# Designing a minibinder against a DUF732 domain-containing protein

The target is a DUF732 domain-containing protein from *Mycobacterium asiaticum*.

Target sequence: MTLQDHNYTKWLSESGVNYQGRVSTQWMIDQAHTTCSMLDQDPTPATYQATMARLVGGPGNFTQQEAKSTVYAAIQTYCHNHISLVFG

Starting binder sequence: SSSLKGFSPEEKRLFAELWNVQYEAGGDEAEAEALLRRRSREIRRRFAAVARKVLEEFADVDEDDGGPEFVAAHIKRRTRALLEALERA

All structures and binding outcomes here are computed predictions, not experimental measurements.

## The binder's first and fourth helices

The first variant carries p.Ser3Arg, p.Gln22Met and p.Tyr23Val: a predicted worse binder than the starting design. Originally, the binder's Tyr23, in helix 1, rests against the target's His80, while Gln22 and the loop residue Ser3 only graze the target. Valine may be too short to stand in for the ring, but the variant has no reliably modelled position on the target, so its contacts cannot test that idea.

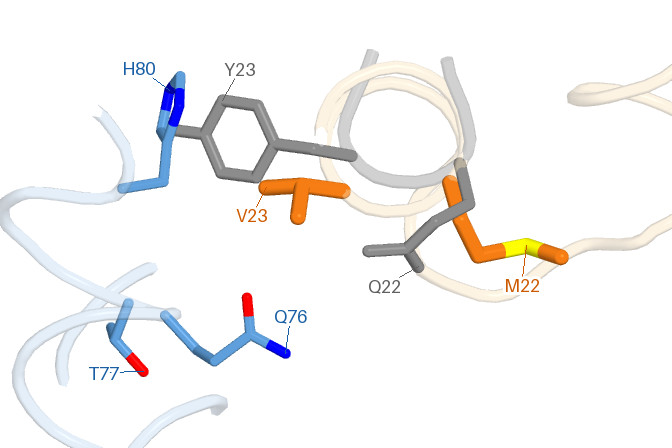
Replacements p.Tyr23Val and p.Gln22Met near the target's Gln76, Thr77 and His80, with old side chains gray, new ones orange and target residues blue. Here and below, any dashes link polar atoms that lie close in one sampled model; only those that persist from model to model count as bonds in the text.

Grafting p.Gln22Thr and p.Val71Ile onto the starting design greatly loosens its predicted grip. The binder's Val71, in helix 4, lies against the target's Lys68 and Tyr72. Isoleucine's extra carbon could crowd that fit, and the branched threonine at 22 is less suited to a helix than glutamine. With the variant's placement uncertain, either could be responsible.

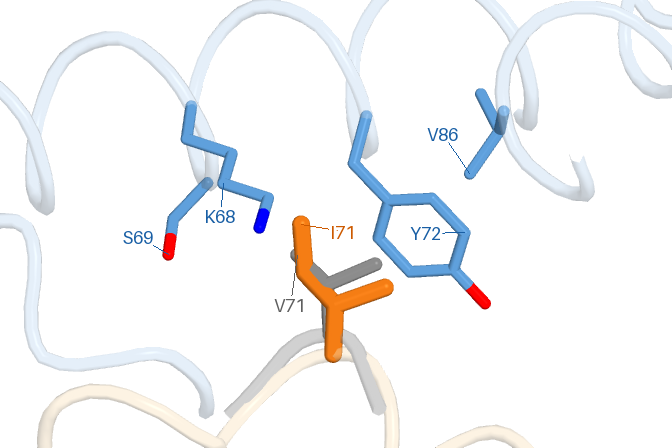
Replacement p.Val71Ile beside the target's Lys68, Ser69, Tyr72 and Val86.

The next change combines p.Leu4Gln, p.Ala16Ser and p.His74Leu, and the modelled hold is much looser. In the starting binder, Leu4 touches the target's Phe87 and shares a backbone hydrogen bond with it, while His74 meets the target's Trp11 and Tyr72 and hydrogen-bonds to the latter. Glutamine is a polar partner for a phenyl ring, and leucine's side chain cannot hydrogen-bond. Both are plausible costs, though no dependable complex emerges to confirm them.

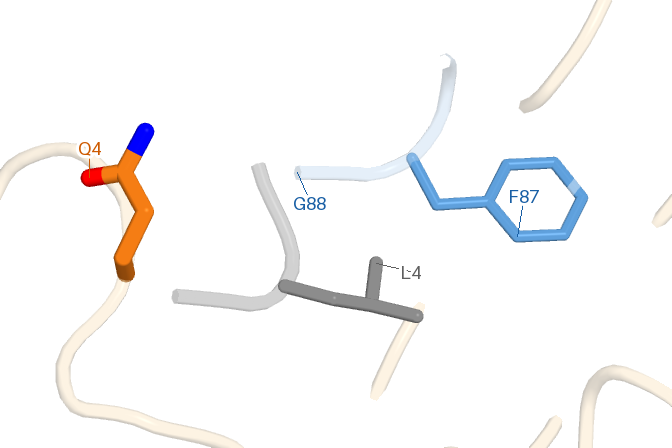
Replacement p.Leu4Gln near the target's Phe87 and Gly88, with the variant laid onto the earlier design's pose.

Together, p.Lys12Met, p.Asn20Arg and p.Ile75Ser appear strongly detrimental to predicted binding. The binder's Ile75 normally covers part of the target's Phe87, Asn20 leans on the target's His80, and Lys12 only brushes the target. Serine offers far less nonpolar surface than isoleucine, and arginine needs more room than asparagine. The new arrangement is too uncertain to show which matters.

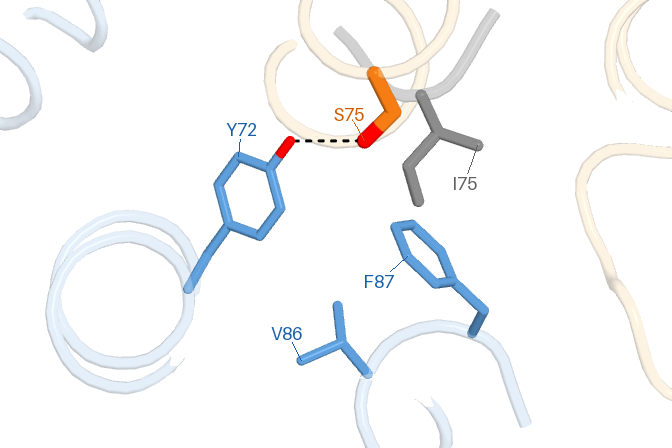
Replacement p.Ile75Ser near the target's Tyr72, Val86 and Phe87.

On this prediction, p.Trp19Phe, p.Asn20Met and p.Ala34Arg would make binding weaker. The binder's Trp19 hydrogen-bonds to the target's Gln76 and touches its His80, Ile83 and Phe87, whereas Ala34, in helix 2, makes no lasting contact. The replacements at 19 and 20 remove neighboring polar groups, but this variant also lacks a trustworthy placement, and the loss cannot be assigned. The starting design remains the best design so far.

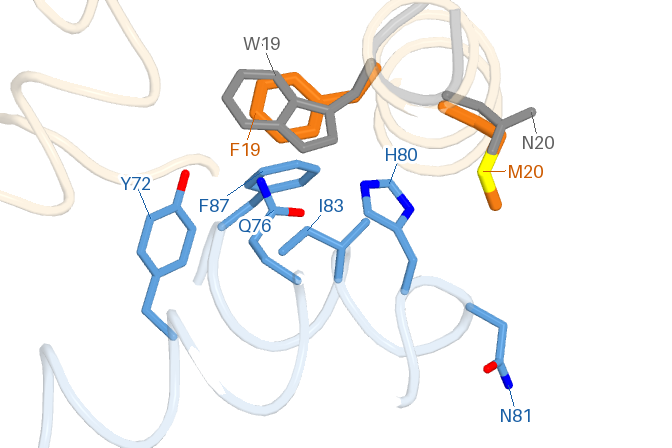
Replacements p.Trp19Phe and p.Asn20Met near the target's Tyr72, Gln76, His80, Asn81, Ile83 and Phe87.

## The rim of the interface

Pairing p.Gln22Phe with p.Gly66Ala gives a far better predicted binder. The contacts do not explain this: the binder's position 22 gives up its faint contact with the target's Gln76 and His80, and position 66 still only skims the target's Ser15. Alanine might stiffen the loop before helix 4, or phenylalanine might support the binder's own fold. Both replacements are carried forward.

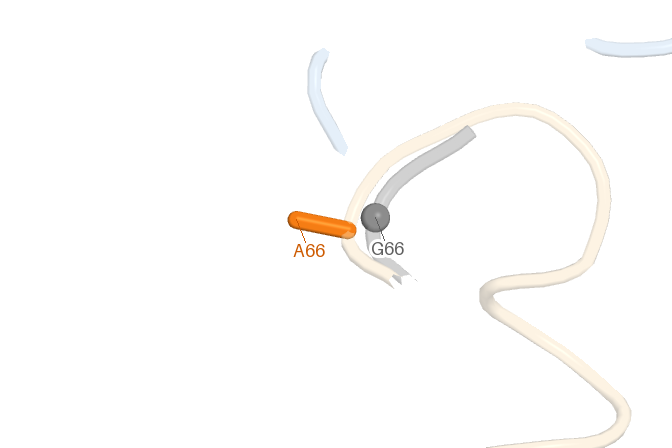
Replacement p.Gly66Ala, with no target residue close enough to be drawn.

Adding p.Ala16Asp to the best design so far loosens its predicted grip. The binder's Ala16, in helix 1, just reaches the target's Ser84, and aspartate grazes both Ser84 and Phe87. A likely cost is a negative charge beside a nonpolar ring, with no new hydrogen bond to compensate. Aspartate is also a poorer helix former. Alanine stays.

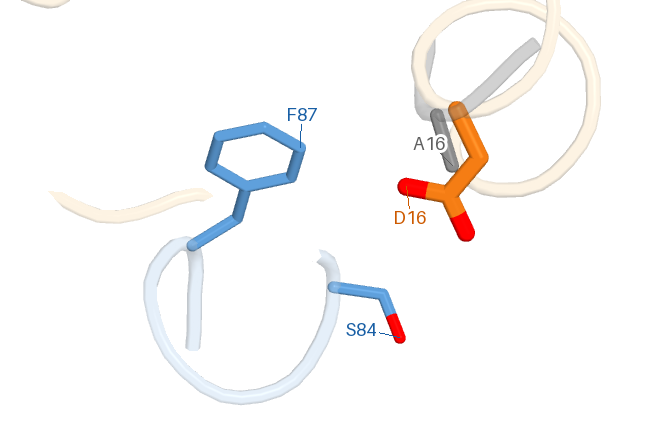
Replacement p.Ala16Asp beside the target's Ser84 and Phe87.

## The helices and the target's aromatic residues

With p.Ser2Ala, p.Trp19Phe and p.Tyr23Leu, the modelled hold is tighter. The binder's Phe19 keeps contact with the target's Ile83 and Phe87 but gives up its His80 and the bond to its Gln76. The binder's Leu23 now lies against both Gln76 and His80, while position 2 stays clear of the target.

Elsewhere in the binder, Arg78 gains a hydrogen bond to the target's Gln76, and Asn20 switches its hydrogen bond to the backbone of the target's His80. The smaller side chains may let helix 1 settle more closely. Since p.Trp19Phe also featured in an earlier losing variant, its companions evidently matter. All three replacements are kept.

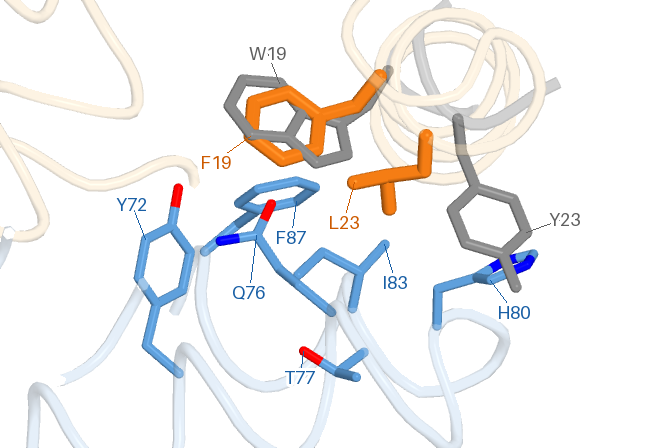
Replacements p.Trp19Phe and p.Tyr23Leu near the target's Tyr72, Gln76, Thr77, His80, Ile83 and Phe87.

The combination of p.Phe15Leu, p.Leu23Phe and p.Pro68Lys appears highly detrimental in the prediction. The binder's Leu15 still meets the target's Phe87, but Phe23 keeps only the target's His80 and loses its Gln76. The binder also loses the Leu4 and Asn20 bonds to the target's backbone, and Phe19 leaves the target's Ile83. Added contacts, from its Lys68 to the target's Gln65 and its Lys12 to the target's Phe87 and Gly88, do not make up the difference. Helix 1 seems to have shifted, and the variant is dropped.

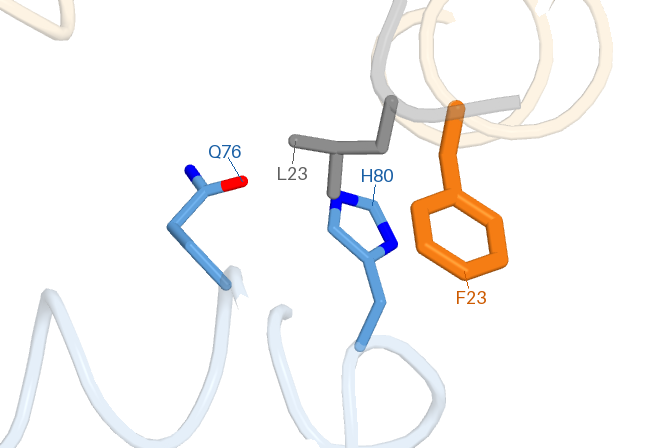
Replacement p.Leu23Phe beside the target's Gln76 and His80.

On this prediction, p.Phe58Tyr would make binding stronger. Neither ring at this position in the binder's helix 3 makes steady contact with the target, yet the binder's Val71 now also reaches the target's Ser69. The added hydroxyl may act indirectly, perhaps by adjusting how helix 4 is supported. This variant becomes the best design so far.

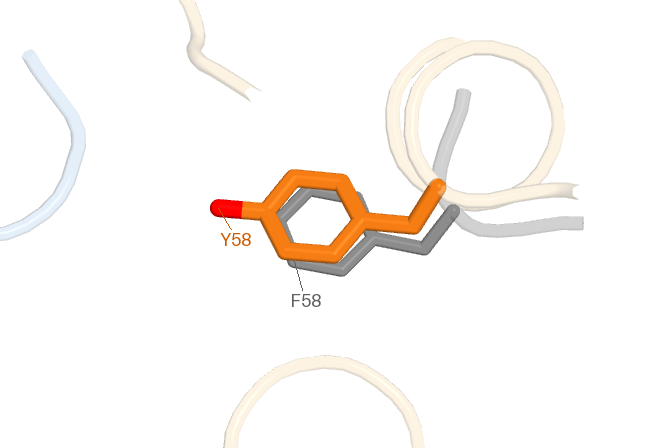
Replacement p.Phe58Tyr, with no target residue near enough to be shown.

Combining p.Pro9Ala, p.Asn20Lys and p.Val71Ile yields a much worse predicted binder. The binder's Lys20 still touches the target's His80 but lacks asparagine's bond to its backbone, and position 9 stays off the interface. The binder's Ile71 keeps the target's Lys68 and Tyr72 but loses its Ser69. The binder's Pro68 and Ile75 also part from the target's Gln65 and Tyr72, respectively. Isoleucine may wedge helix 4 outward, which would fit its earlier appearance, although it is never tried alone.

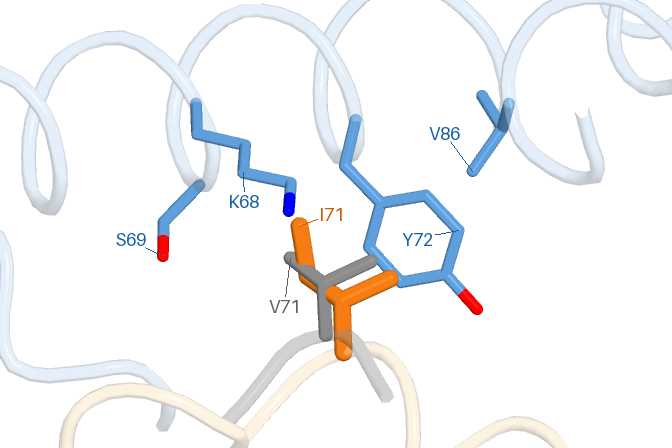
Replacement p.Val71Ile among the target's Lys68, Ser69, Tyr72 and Val86.

Grafting p.Phe15Leu and p.Asn20Gln onto the best design so far sharply loosens its computed grip. The binder's longer Gln20 bonds to the target's His80, but no longer through that residue's backbone, and Val71 loses the target's Ser69. As in the earlier p.Phe15Leu variant, the binder's Leu15 touches the target's Phe87 and Lys12 bonds to the target's Gly88, while the Leu4 backbone bond and the Phe19 contact with the target's Ile83 disappear. This recurrence suggests that the ring at 15 helps hold its neighbors in place.

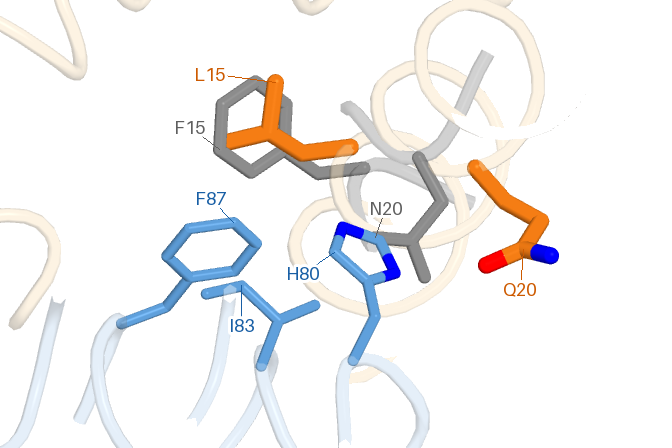
Replacements p.Asn20Gln and p.Phe15Leu near the target's His80, Ile83 and Phe87.

The change p.His74Tyr makes the predicted hold looser. Tyrosine on the binder's helix 4 still lies against the target's Trp11 and Tyr72, but histidine's hydrogen bond to Tyr72 is gone, as is the contact of the binder's Pro68 with the target's Gln65. The binder's Leu23 and Glu24 gain the target's Ile83 and His80, respectively, without offsetting the loss. The site seems to need a well-placed polar atom as well as a ring, and histidine is retained.

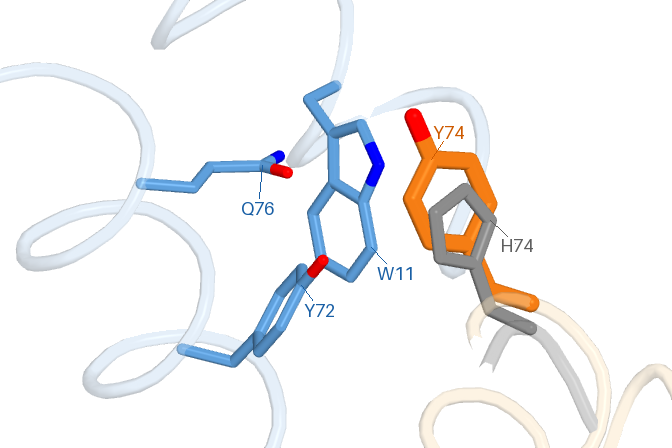
Replacement p.His74Tyr near the target's Trp11, Tyr72 and Gln76.

## Around the target's Gln76 and Gln65

Replacement p.Leu23Gln appears roughly inconsequential for predicted binding. The binder's Gln23 keeps contact with the target's His80 and trades leucine's packing against the target's Gln76 for a hydrogen bond to its backbone. The two interactions seem to be worth about the same, and leucine stays.

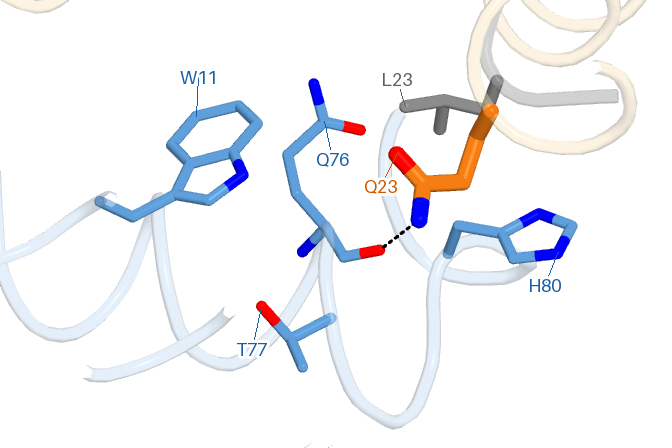
Replacement p.Leu23Gln near the target's Trp11, Gln76, Thr77 and His80.

On this prediction, p.Leu4Tyr, p.Phe19Trp and p.Gly67Val would make binding far weaker. The binder's Leu4 and Phe19 both meet the target's Phe87, so enlarging them together may crowd it, even though the starting design accommodates tryptophan at 19. The binder's Gly67 makes no steady contact, but valine could restrict its loop. No reliable complex is available to separate these possibilities.

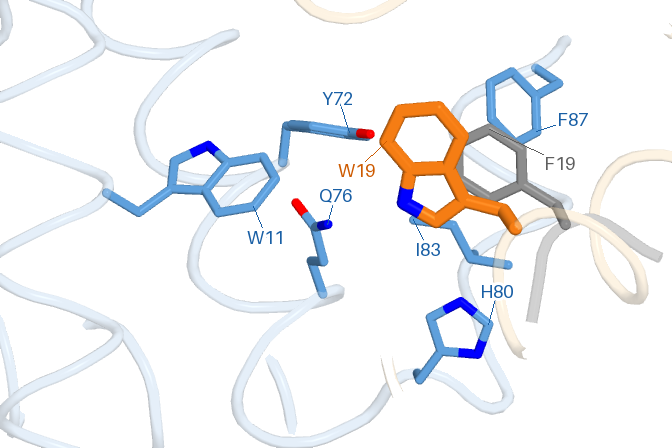
Replacement p.Phe19Trp near the target's Trp11, Tyr72, Gln76, His80, Ile83 and Phe87.

Replacement p.Pro68Val brings essentially no change in predicted binding. Proline in the binder's loop rests on the target's Gln65, whereas valine hardly reaches it. That contact seems to contribute little, and the variant is not adopted.

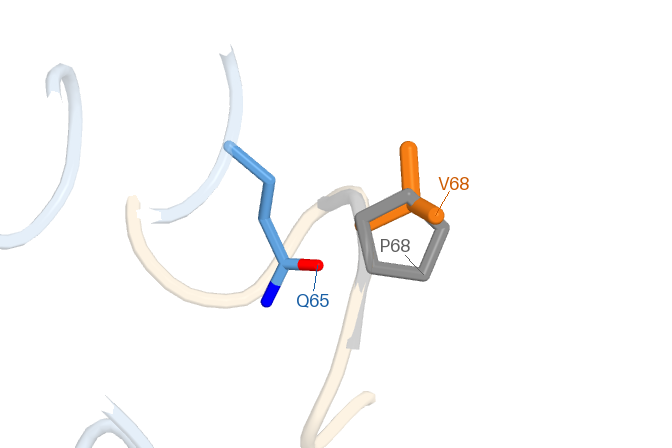
Replacement p.Pro68Val beside the target's Gln65.

Grafting p.Phe19Tyr, p.Leu23Thr and p.Pro68Arg onto the best design so far improves its predicted grip. The binder's Tyr19 preserves packing with the target's Ile83 and Phe87 and adds a hydrogen bond to the target's Tyr72. The binder's Thr23 stays against the target's His80 and bonds to its Gln76, while Arg68 only brushes the target's Gln65. The hydroxyl groups plausibly account for the gain, though neither is tested alone. All three replacements are kept.

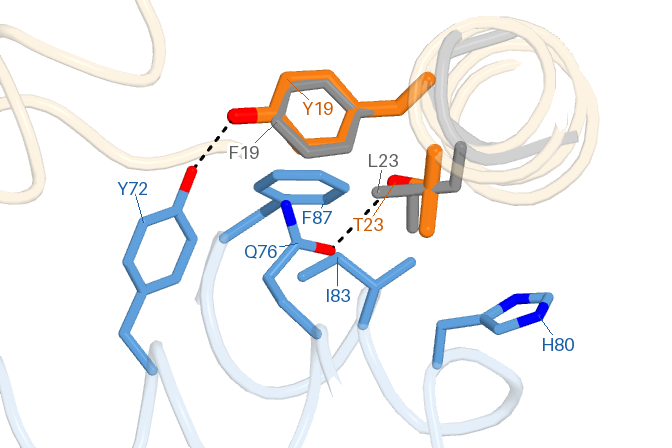
Replacements p.Phe19Tyr and p.Leu23Thr near the target's Tyr72, Gln76, His80, Ile83 and Phe87.

## The resulting complex

This last variant is the best overall, with a confidently modelled interface and far better predicted binding than the starting design. It differs from the start by p.Ser2Ala, p.Trp19Tyr, p.Gln22Phe, p.Tyr23Thr, p.Phe58Tyr, p.Gly66Ala and p.Pro68Arg.

Final binder sequence: SASLKGFSPEEKRLFAELYNVFTEAGGDEAEAEALLRRRSREIRRRFAAVARKVLEEYADVDEDDAGREFVAAHIKRRTRALLEALERA

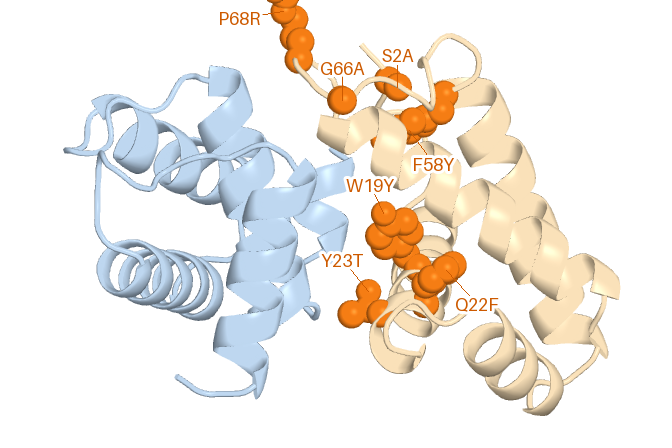
The whole final complex, with the target pale blue, the binder pale orange and side chains that differ from the start as orange spheres.

## What the target wants from a binder

The predictions favor nonpolar cover for the target's Phe87, supplied by the binder's Leu4, Phe15, Tyr19 and Ile75, with Leu4 also making a backbone bond. Beside that cluster they favor polar groups of the right reach: the binder's Tyr19 and His74 to the target's Tyr72, Asn20 to the backbone of the target's His80, and a small or flexible residue such as Thr23 to the target's Gln76.

On the binder's helix 4, the compact Val71 fits the target's Lys68, Ser69 and Tyr72, and Phe70 covers the target's Ser15. The binder's position 68 seems tolerant. Tyr58 and the pair Phe22 and Ala66 are favored despite little or no direct contact.

The clearest things to avoid in the binder, each predicted to weaken binding on its own, are aspartate at 16 and tyrosine at 74. On evidence from combined replacements only, the predictions also disfavor leucine at 15, longer side chains at 20, isoleucine at 71, and disturbing Leu4 or Ile75.